Target, the phosphocarrier protein HPr from Aeromonadales: MEQITYTIKDPDGVHARPAGALIQCAGKCKSDITLHANGKSIKLKGGIFALMGLGIRSGTPITLDIEGEDEKEASGLLLKCLEDNL

Starting design, a 70-residue minibinder: SNPNEPLSPKEREFLLKKLDRLERKQKLTPEELAFSNKIKREVRSGKITRAEADKEFEKLVLMINKRKNQ

Modelled complex:
Amino acid sequence: MEQITYTIKDPDGVHARPAGALIQCAGKCKSDITLHANGKSIKLKGGIFALMGLGIRSGTPITLDIEGEDEKEASGLLLKCLEDNL
Amino acid sequence: SNPNEPLSPKEREFLLKKLDRLERKQKLTPEELAFSNKIKREVRSGKITRAEADKEFEKLVLMINKRKNQ
């Protein structure tokens, strides 16, 4: 299992455009990815609505738990995706 | 919720609200607006599944993101 933490920098939080980007990045990974934020958790591969429904704002700390055969590679890809889009 | 079930009333309201916000915050092309309106019609019909709605919304967002990266 790999875990990353990240604090959202986008002033509008995880709105539709960066949410779509993060979902697309997750789709490139084989690992299971669980996102934790605001005391809740969702499967990132469960689609864009679950992600947007969390109400993640600017400055919200998030945690990704990444488990699978490509978890190390997925961790690096997802961190870069977060830095580039959120 | 079950991805093969129709959207719940709360899910329908959530999606319609997000489409309206997307239209206000992003200047949609005629193609993107037509696609957004198609999604709204499908959502209002009450027959679209959660998985279908999620995929359609993602497709619209992808169209917008590709345009803005050019």
């Amino acid at each position: 299992m790999e875990q990353i933490t990240y604090t959202i920098k986008d002033p509008d939080g995880v709105h539709a455009r960066p949410a779509g980007a993060l979902i697309q990045c997750a789709g490139k990974c084989k690992s299971d990815i669980t996102l934790h934020a605001n005391g809740k958790s969702i499967k990132l591969k469960g689609g864009i609505f679950a992600l947007m429904g969390l109400g993640i704002r600017s400055g919200t700390p998030i945690t990704l738990d990444i488990e699978g055969e490509d978890e190390k590679e997925a961790s690096g890809l997802l961190l870069k995706c977060l830095e580039d889009n959120l | 919720s079950n991805p093969n079930e129709p959207l719940s009333p709360k899910e329908r309201e959530f999606l319609l609200k997000k489409l309206d916000r997307l239209e206000r915050k992003q200047k949609l092309t005629p193609e993107e607006l037509a696609f957004s309106n198609k999604i709204k019609r499908e959502v209002r019909s009450g027959k679209i599944t959660r998985a279908e709605a999620d995929k359609e919304f993602e497709k619209l967002v992808l169209m917008i993101n590709k345009r803005k990266n050019q």

The site spans two stretches of HPr. One includes the loop residues D12 and H15 and a helix carrying A16, R17, G20, A21, I23 and Q24. The other runs from G47 into a helix displaying the hydrophobic I48, F49 and M52. The binder faces them with its helices 1 and 3. All structures and binding outcomes here are computed, and none has been measured.

## Round 1

Q: What do A53F and D54L do in binder helix 3?

A: Predicted affinity falls, and the starting design stays. Binder A53 and D54 both lie against target F49, and D54 also meets G47 and hydrogen-bonds to the backbone of I48 and F49. The variant cannot be placed reliably on HPr. A leucine side chain cannot make those bonds, and phenylalanine may crowd the interface, so either could be responsible.

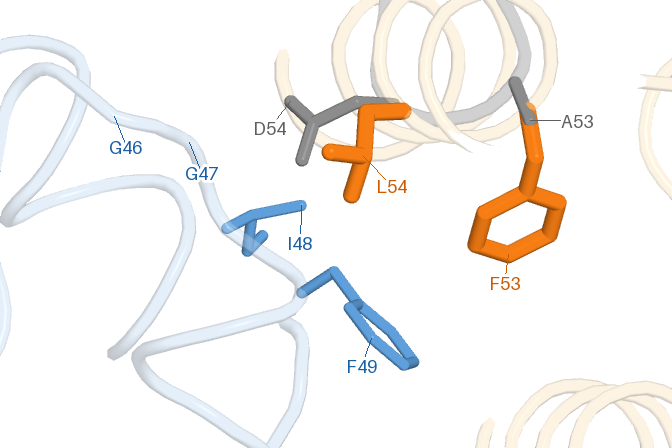
Binder A53F and D54L beside target G47, I48 and F49, with old side chains gray, new ones orange and target residues blue. In every panel, a dashed line is a polar contact in that particular model; only those that persist from model to model count as bonds in the text.

## Round 2

Q: How does R50Y fare in binder helix 3?

A: It brings a large predicted gain and is carried forward. Binder R50 only grazes target F49 and A50, whereas Y50 rests against F49. An aromatic ring probably suits this hydrophobic surface better than a flexible, charged side chain.

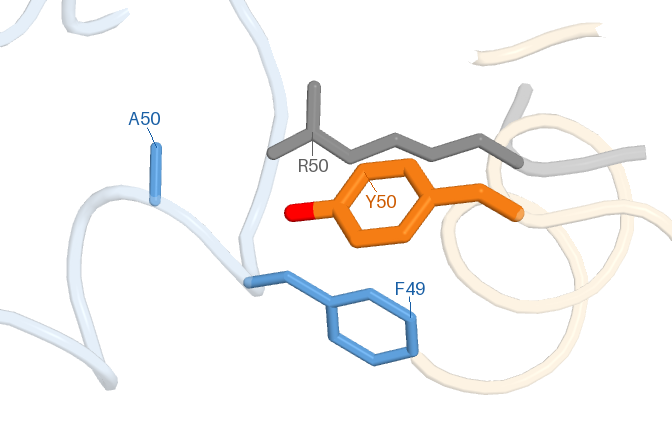
Binder R50Y with target F49 and A50.

## Round 3

Q: What happens when R21Y in binder helix 1 accompanies D54L?

A: The pair comes out far behind in the prediction and is dropped. In the best design so far, binder R21 forms a salt bridge with target D12 and leans on H15. The variant has no dependable docked position. The replacements remove both R21's charge and D54's hydrogen-bonding group, and their effects cannot be separated.

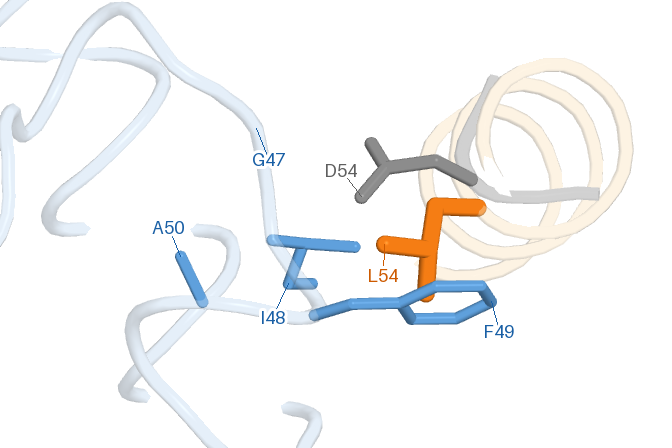
Binder D54L, overlaid on the earlier design's pose, near target G47, I48, F49 and A50.

## Round 4

Q: What follows from R21H with A53I in the binder?

A: The modelled interface deteriorates sharply, so neither is kept. Binder H21 loses arginine's contacts with target D12 and H15, while I53 touches target F49 as alanine does. Histidine, shorter and mostly uncharged, is probably a poor partner for D12, though extra bulk at binder position 53 may also cost something.

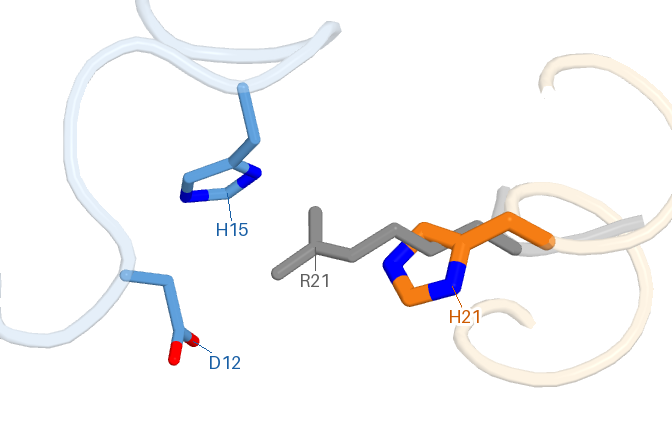
Binder R21H with target D12 and H15.

## Round 5

Q: How does the design respond to V61Q in binder helix 3?

A: Predicted affinity falls steeply, and valine stays. Binder V61 sits against target A16 and I48, but with glutamine the complex is uncertain. A longer, polar side chain seems ill suited to this nonpolar patch, where its amide could be buried without a partner.

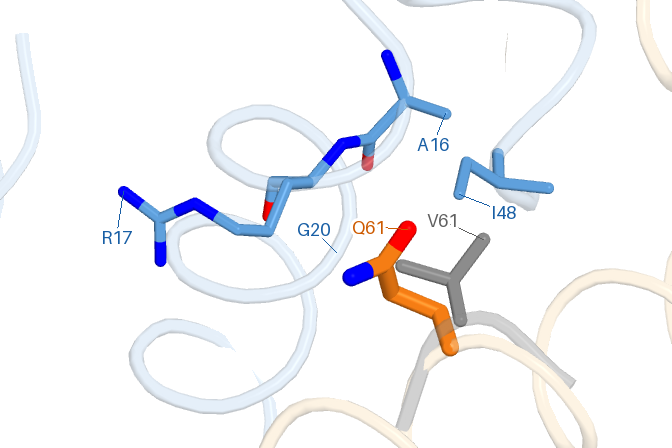
Binder V61Q, superimposed on the earlier design's pose, with target A16, R17, G20 and I48.

## Round 6

Q: What is the effect of F57K, also in binder helix 3?

A: It is far inferior by the score and is set aside. Binder F57 joins both stretches of the site, touching target A16, I48, F49 and M52. No reliable arrangement emerges with lysine, plausibly because a narrow, charged chain cannot stand in for a broad ring among hydrophobic neighbours.

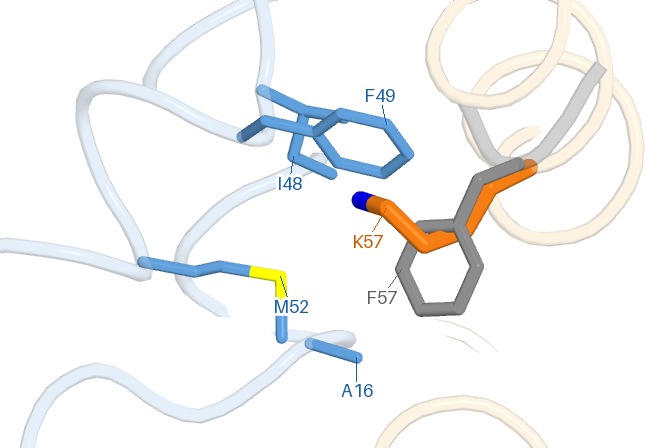
Binder F57K, laid onto the earlier design's pose, among target A16, I48, F49 and M52.

## Round 7

Q: What does N65K do near the end of binder helix 3?

A: It causes a large predicted loss, and asparagine remains. Binder N65 hydrogen-bonds to the backbone of target R17, while the variant's placement is uncertain. One possible reason is that lysine brings a positive charge close to the already positive R17.

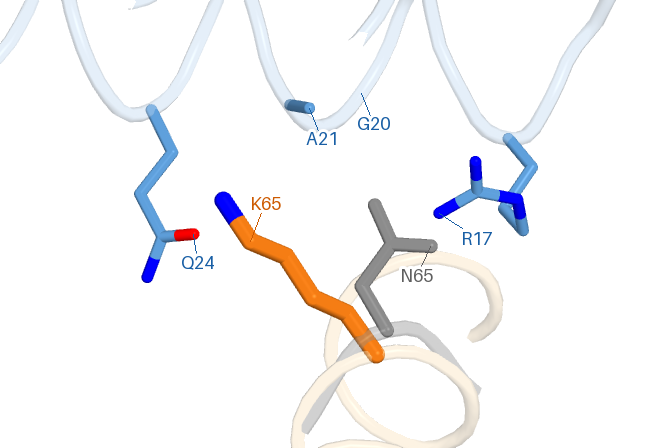
Binder N65K, overlaid on the earlier design's pose, beside target R17, G20, A21 and Q24.

## Round 8

Q: Where does L22R in binder helix 1 leave the design?

A: It comes out far behind in the prediction, so leucine is retained. Binder L22 only brushes target A16, yet the variant cannot be docked with confidence. So faint a contact does not explain the loss. Arginine might disturb the binder's own packing or repel target R17.

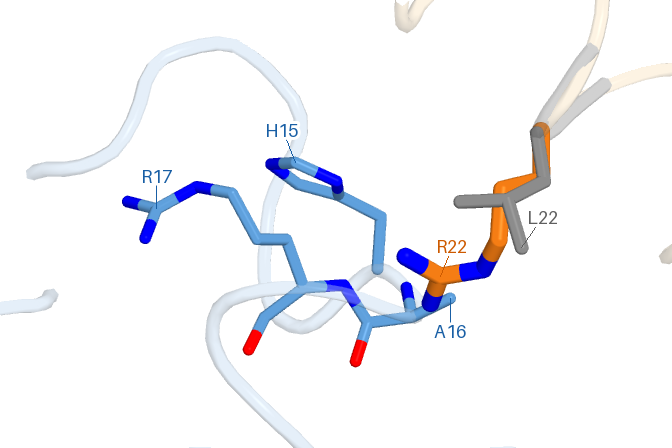
Binder L22R, placed on the earlier design's pose, near target H15, A16 and R17.

## Round 9

Q: How do A53Y and D54R fare together in the binder?

A: Predicted affinity falls a long way, and both are discarded. Binder A53 and D54 fit closely around target F49, whereas the variant has no trustworthy pose. Aspartate suits the exposed backbone NH groups at the start of a helix, where target I48 and F49 sit. Reversing its charge probably spoils that match, and tyrosine may add crowding.

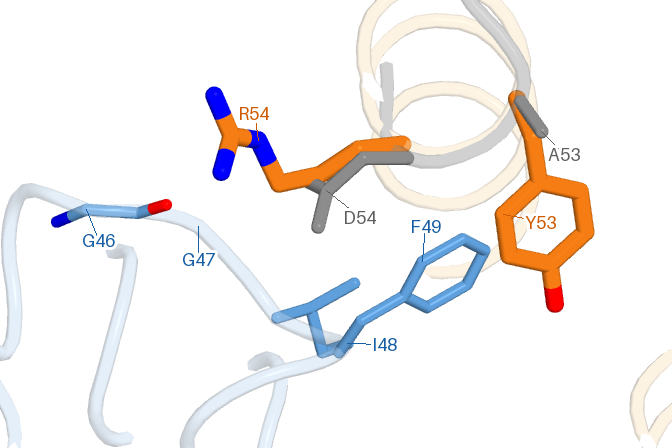
Binder A53Y and D54R, overlaid on the earlier design's pose, with target G46, G47, I48 and F49.

## Round 10

Q: What comes of L15V in binder helix 1?

A: Predicted affinity rises substantially, and V15 joins Y50 in the best design so far. Leucine and valine both contact target F49, so the contacts alone do not explain the gain. The shorter side chain may let that ring settle more comfortably among its binder neighbours.

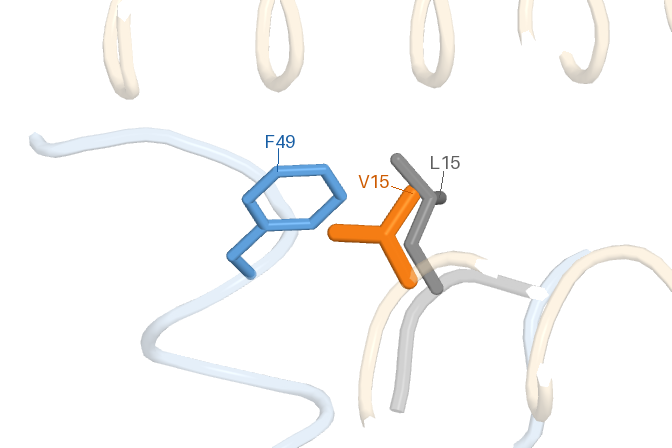
Binder L15V beside target F49.

## Round 11

Q: What happens with R21Q and A53M in the binder?

A: The result is a large predicted loss, and neither is adopted. Binder R21 now touches target D12 and H15 only lightly, and Q21 makes no lasting contact, although binder K25 takes up both partners. Binder M53, like alanine, meets target F49. Lost charge, added bulk or both may be to blame.

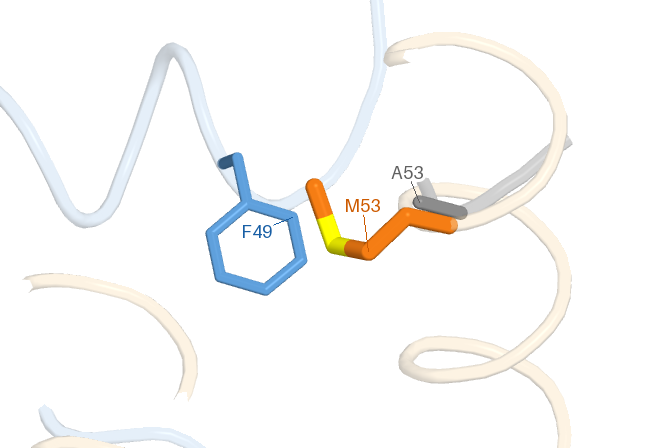
Binder A53M next to target F49.

## Round 12

Q: What do Q26E in a binder loop and E58L in helix 3 do?

A: The modelled interface improves, and both are carried forward. Binder E58 hardly reaches target I23 and I48, while L58 nestles against them. Binder E26 lies against target R17 as glutamine does, and binder K25 gains contact with target D12 and H15. Better hydrophobic coverage and a negative charge near R17 could each help, but neither is tested alone.

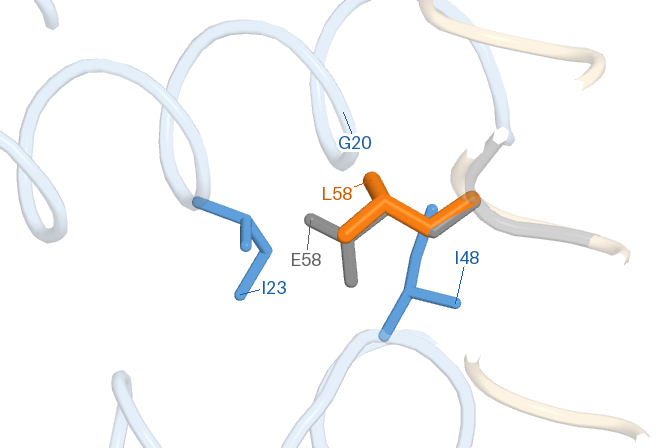
Binder E58L with target G20, I23 and I48.

## Round 13

Q: How do the binder loop replacements T29S and T49I fare?

A: The pair is superior by the score and is kept. Neither position has a persistent contact with HPr before or after, so the contacts offer no explanation. An indirect effect on the binder's shape is possible.

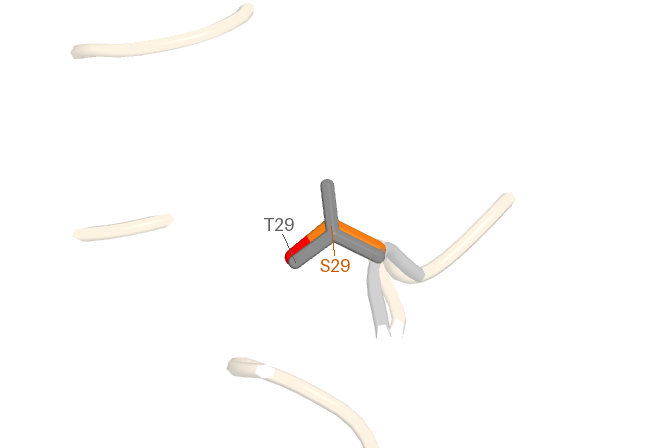
Binder T29S, with no target residue near enough to be drawn.

## Round 14

Q: What results from pairing R21K with A53M in the binder?

A: The modelled interface deteriorates markedly, and the pair is dropped. Binder R21 skims target D12, whereas K21 holds no steady contact. Binder M53 still meets target F49, and binder E26 gains a salt bridge to target R17. Keeping the positive charge is therefore not enough: arginine's shape, alanine's small size or both may matter.

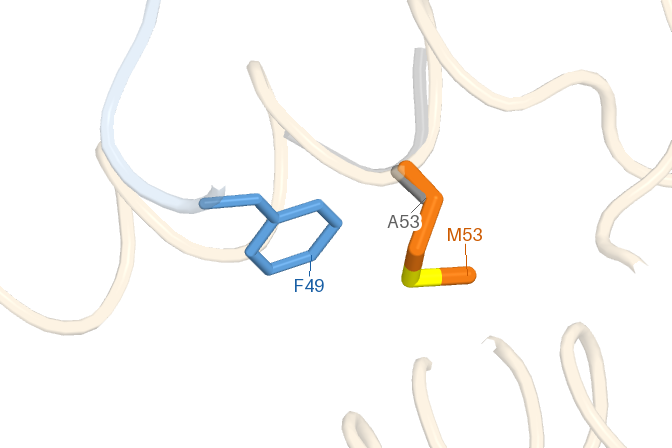
Binder A53M with target F49.

## Round 15

Q: What is the outcome of V15I with D54Y in the binder?

A: Predicted affinity falls sharply, so V15 and D54 stay. Binder I15 keeps the contact with target F49. Binder Y54 lies along target G46 to F49 and hydrogen-bonds to the backbone of G46, G47 and I48, but no longer F49. Binder E26 gains a salt bridge to target R17, yet binder A53 loses target F49, L58 loses I48, and N65 loses a hydrogen bond to R17. The bulky tyrosine may displace helix 3, though I15 could contribute.

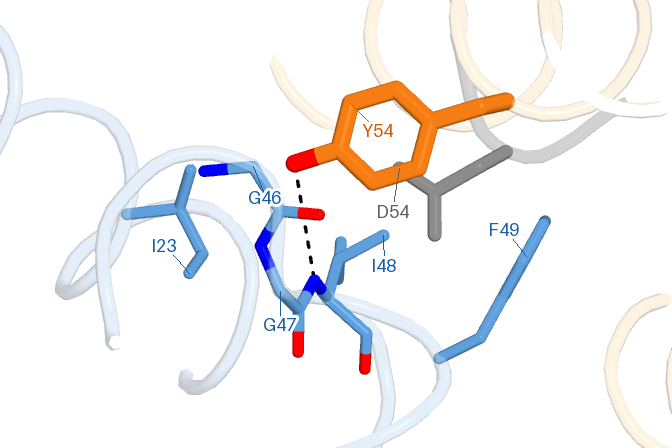
Binder D54Y with target I23, G46, G47, I48 and F49.

## Round 16

Q: What do L62V and N65I do in binder helix 3?

A: Predicted affinity is about level, and the best design so far stands. Binder L62 touches target G20 and Q24, while V62 reaches only Q24. Binder I65 trades asparagine's hydrogen bonds to target R17 for packing against G20 and A21, and binder E26 forms a salt bridge with R17. These gains and losses may roughly cancel.

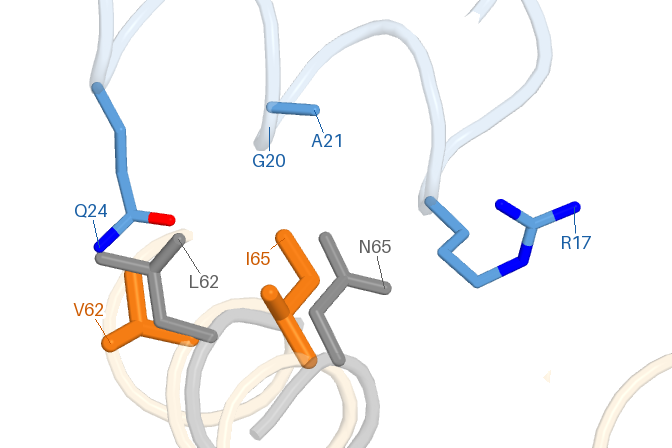
Binder L62V and N65I with target R17, G20, A21 and Q24.

## The final design

The best design overall, from round 13: SNPNEPLSPKEREFVLKKLDRLERKEKLSPEELAFSNKIKREVRSGKIIYAEADKEFLKLVLMINKRKNQ

It carries L15V, Q26E, T29S, T49I, R50Y and E58L. It comes out far ahead of the start in the prediction, with a confidently modelled interface.

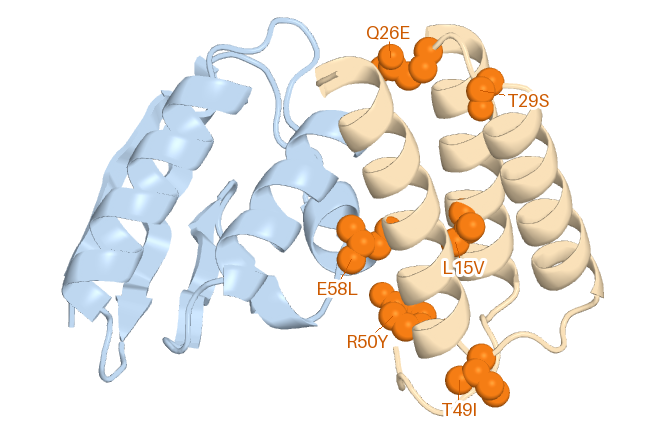
The whole final complex, with the target pale blue, the binder pale orange and side chains that differ from the start as orange spheres.

## What HPr wants from a binder

The predictions favor hydrophobic coverage of target F49 and its neighbours. Binder F14, V15, Y50, A53 and F57 surround that ring, and the clearest gains come from compact valine at 15 and aromatic tyrosine at 50. Binder F57 and V61 extend the nonpolar face to target A16. Leucine at 58 covers target I23 and I48, though its benefit is seen only together with E26.

Among polar contacts, the predictions favor keeping binder D54 against the backbone of target I48 and F49, along with R21 near target D12 and the small A53. Every variant changing these ranks lower, although always with two replacements at once. At the edge, binder K25 pairs with target D12, while E26, N65 and K68 meet target R17. Binder position 65 also tolerates isoleucine alongside V62.

The predictions argue against charged or polar side chains in place of binder F57 or V61, against new positive charges at 22 or 65, and probably against added bulk at 53 and 54.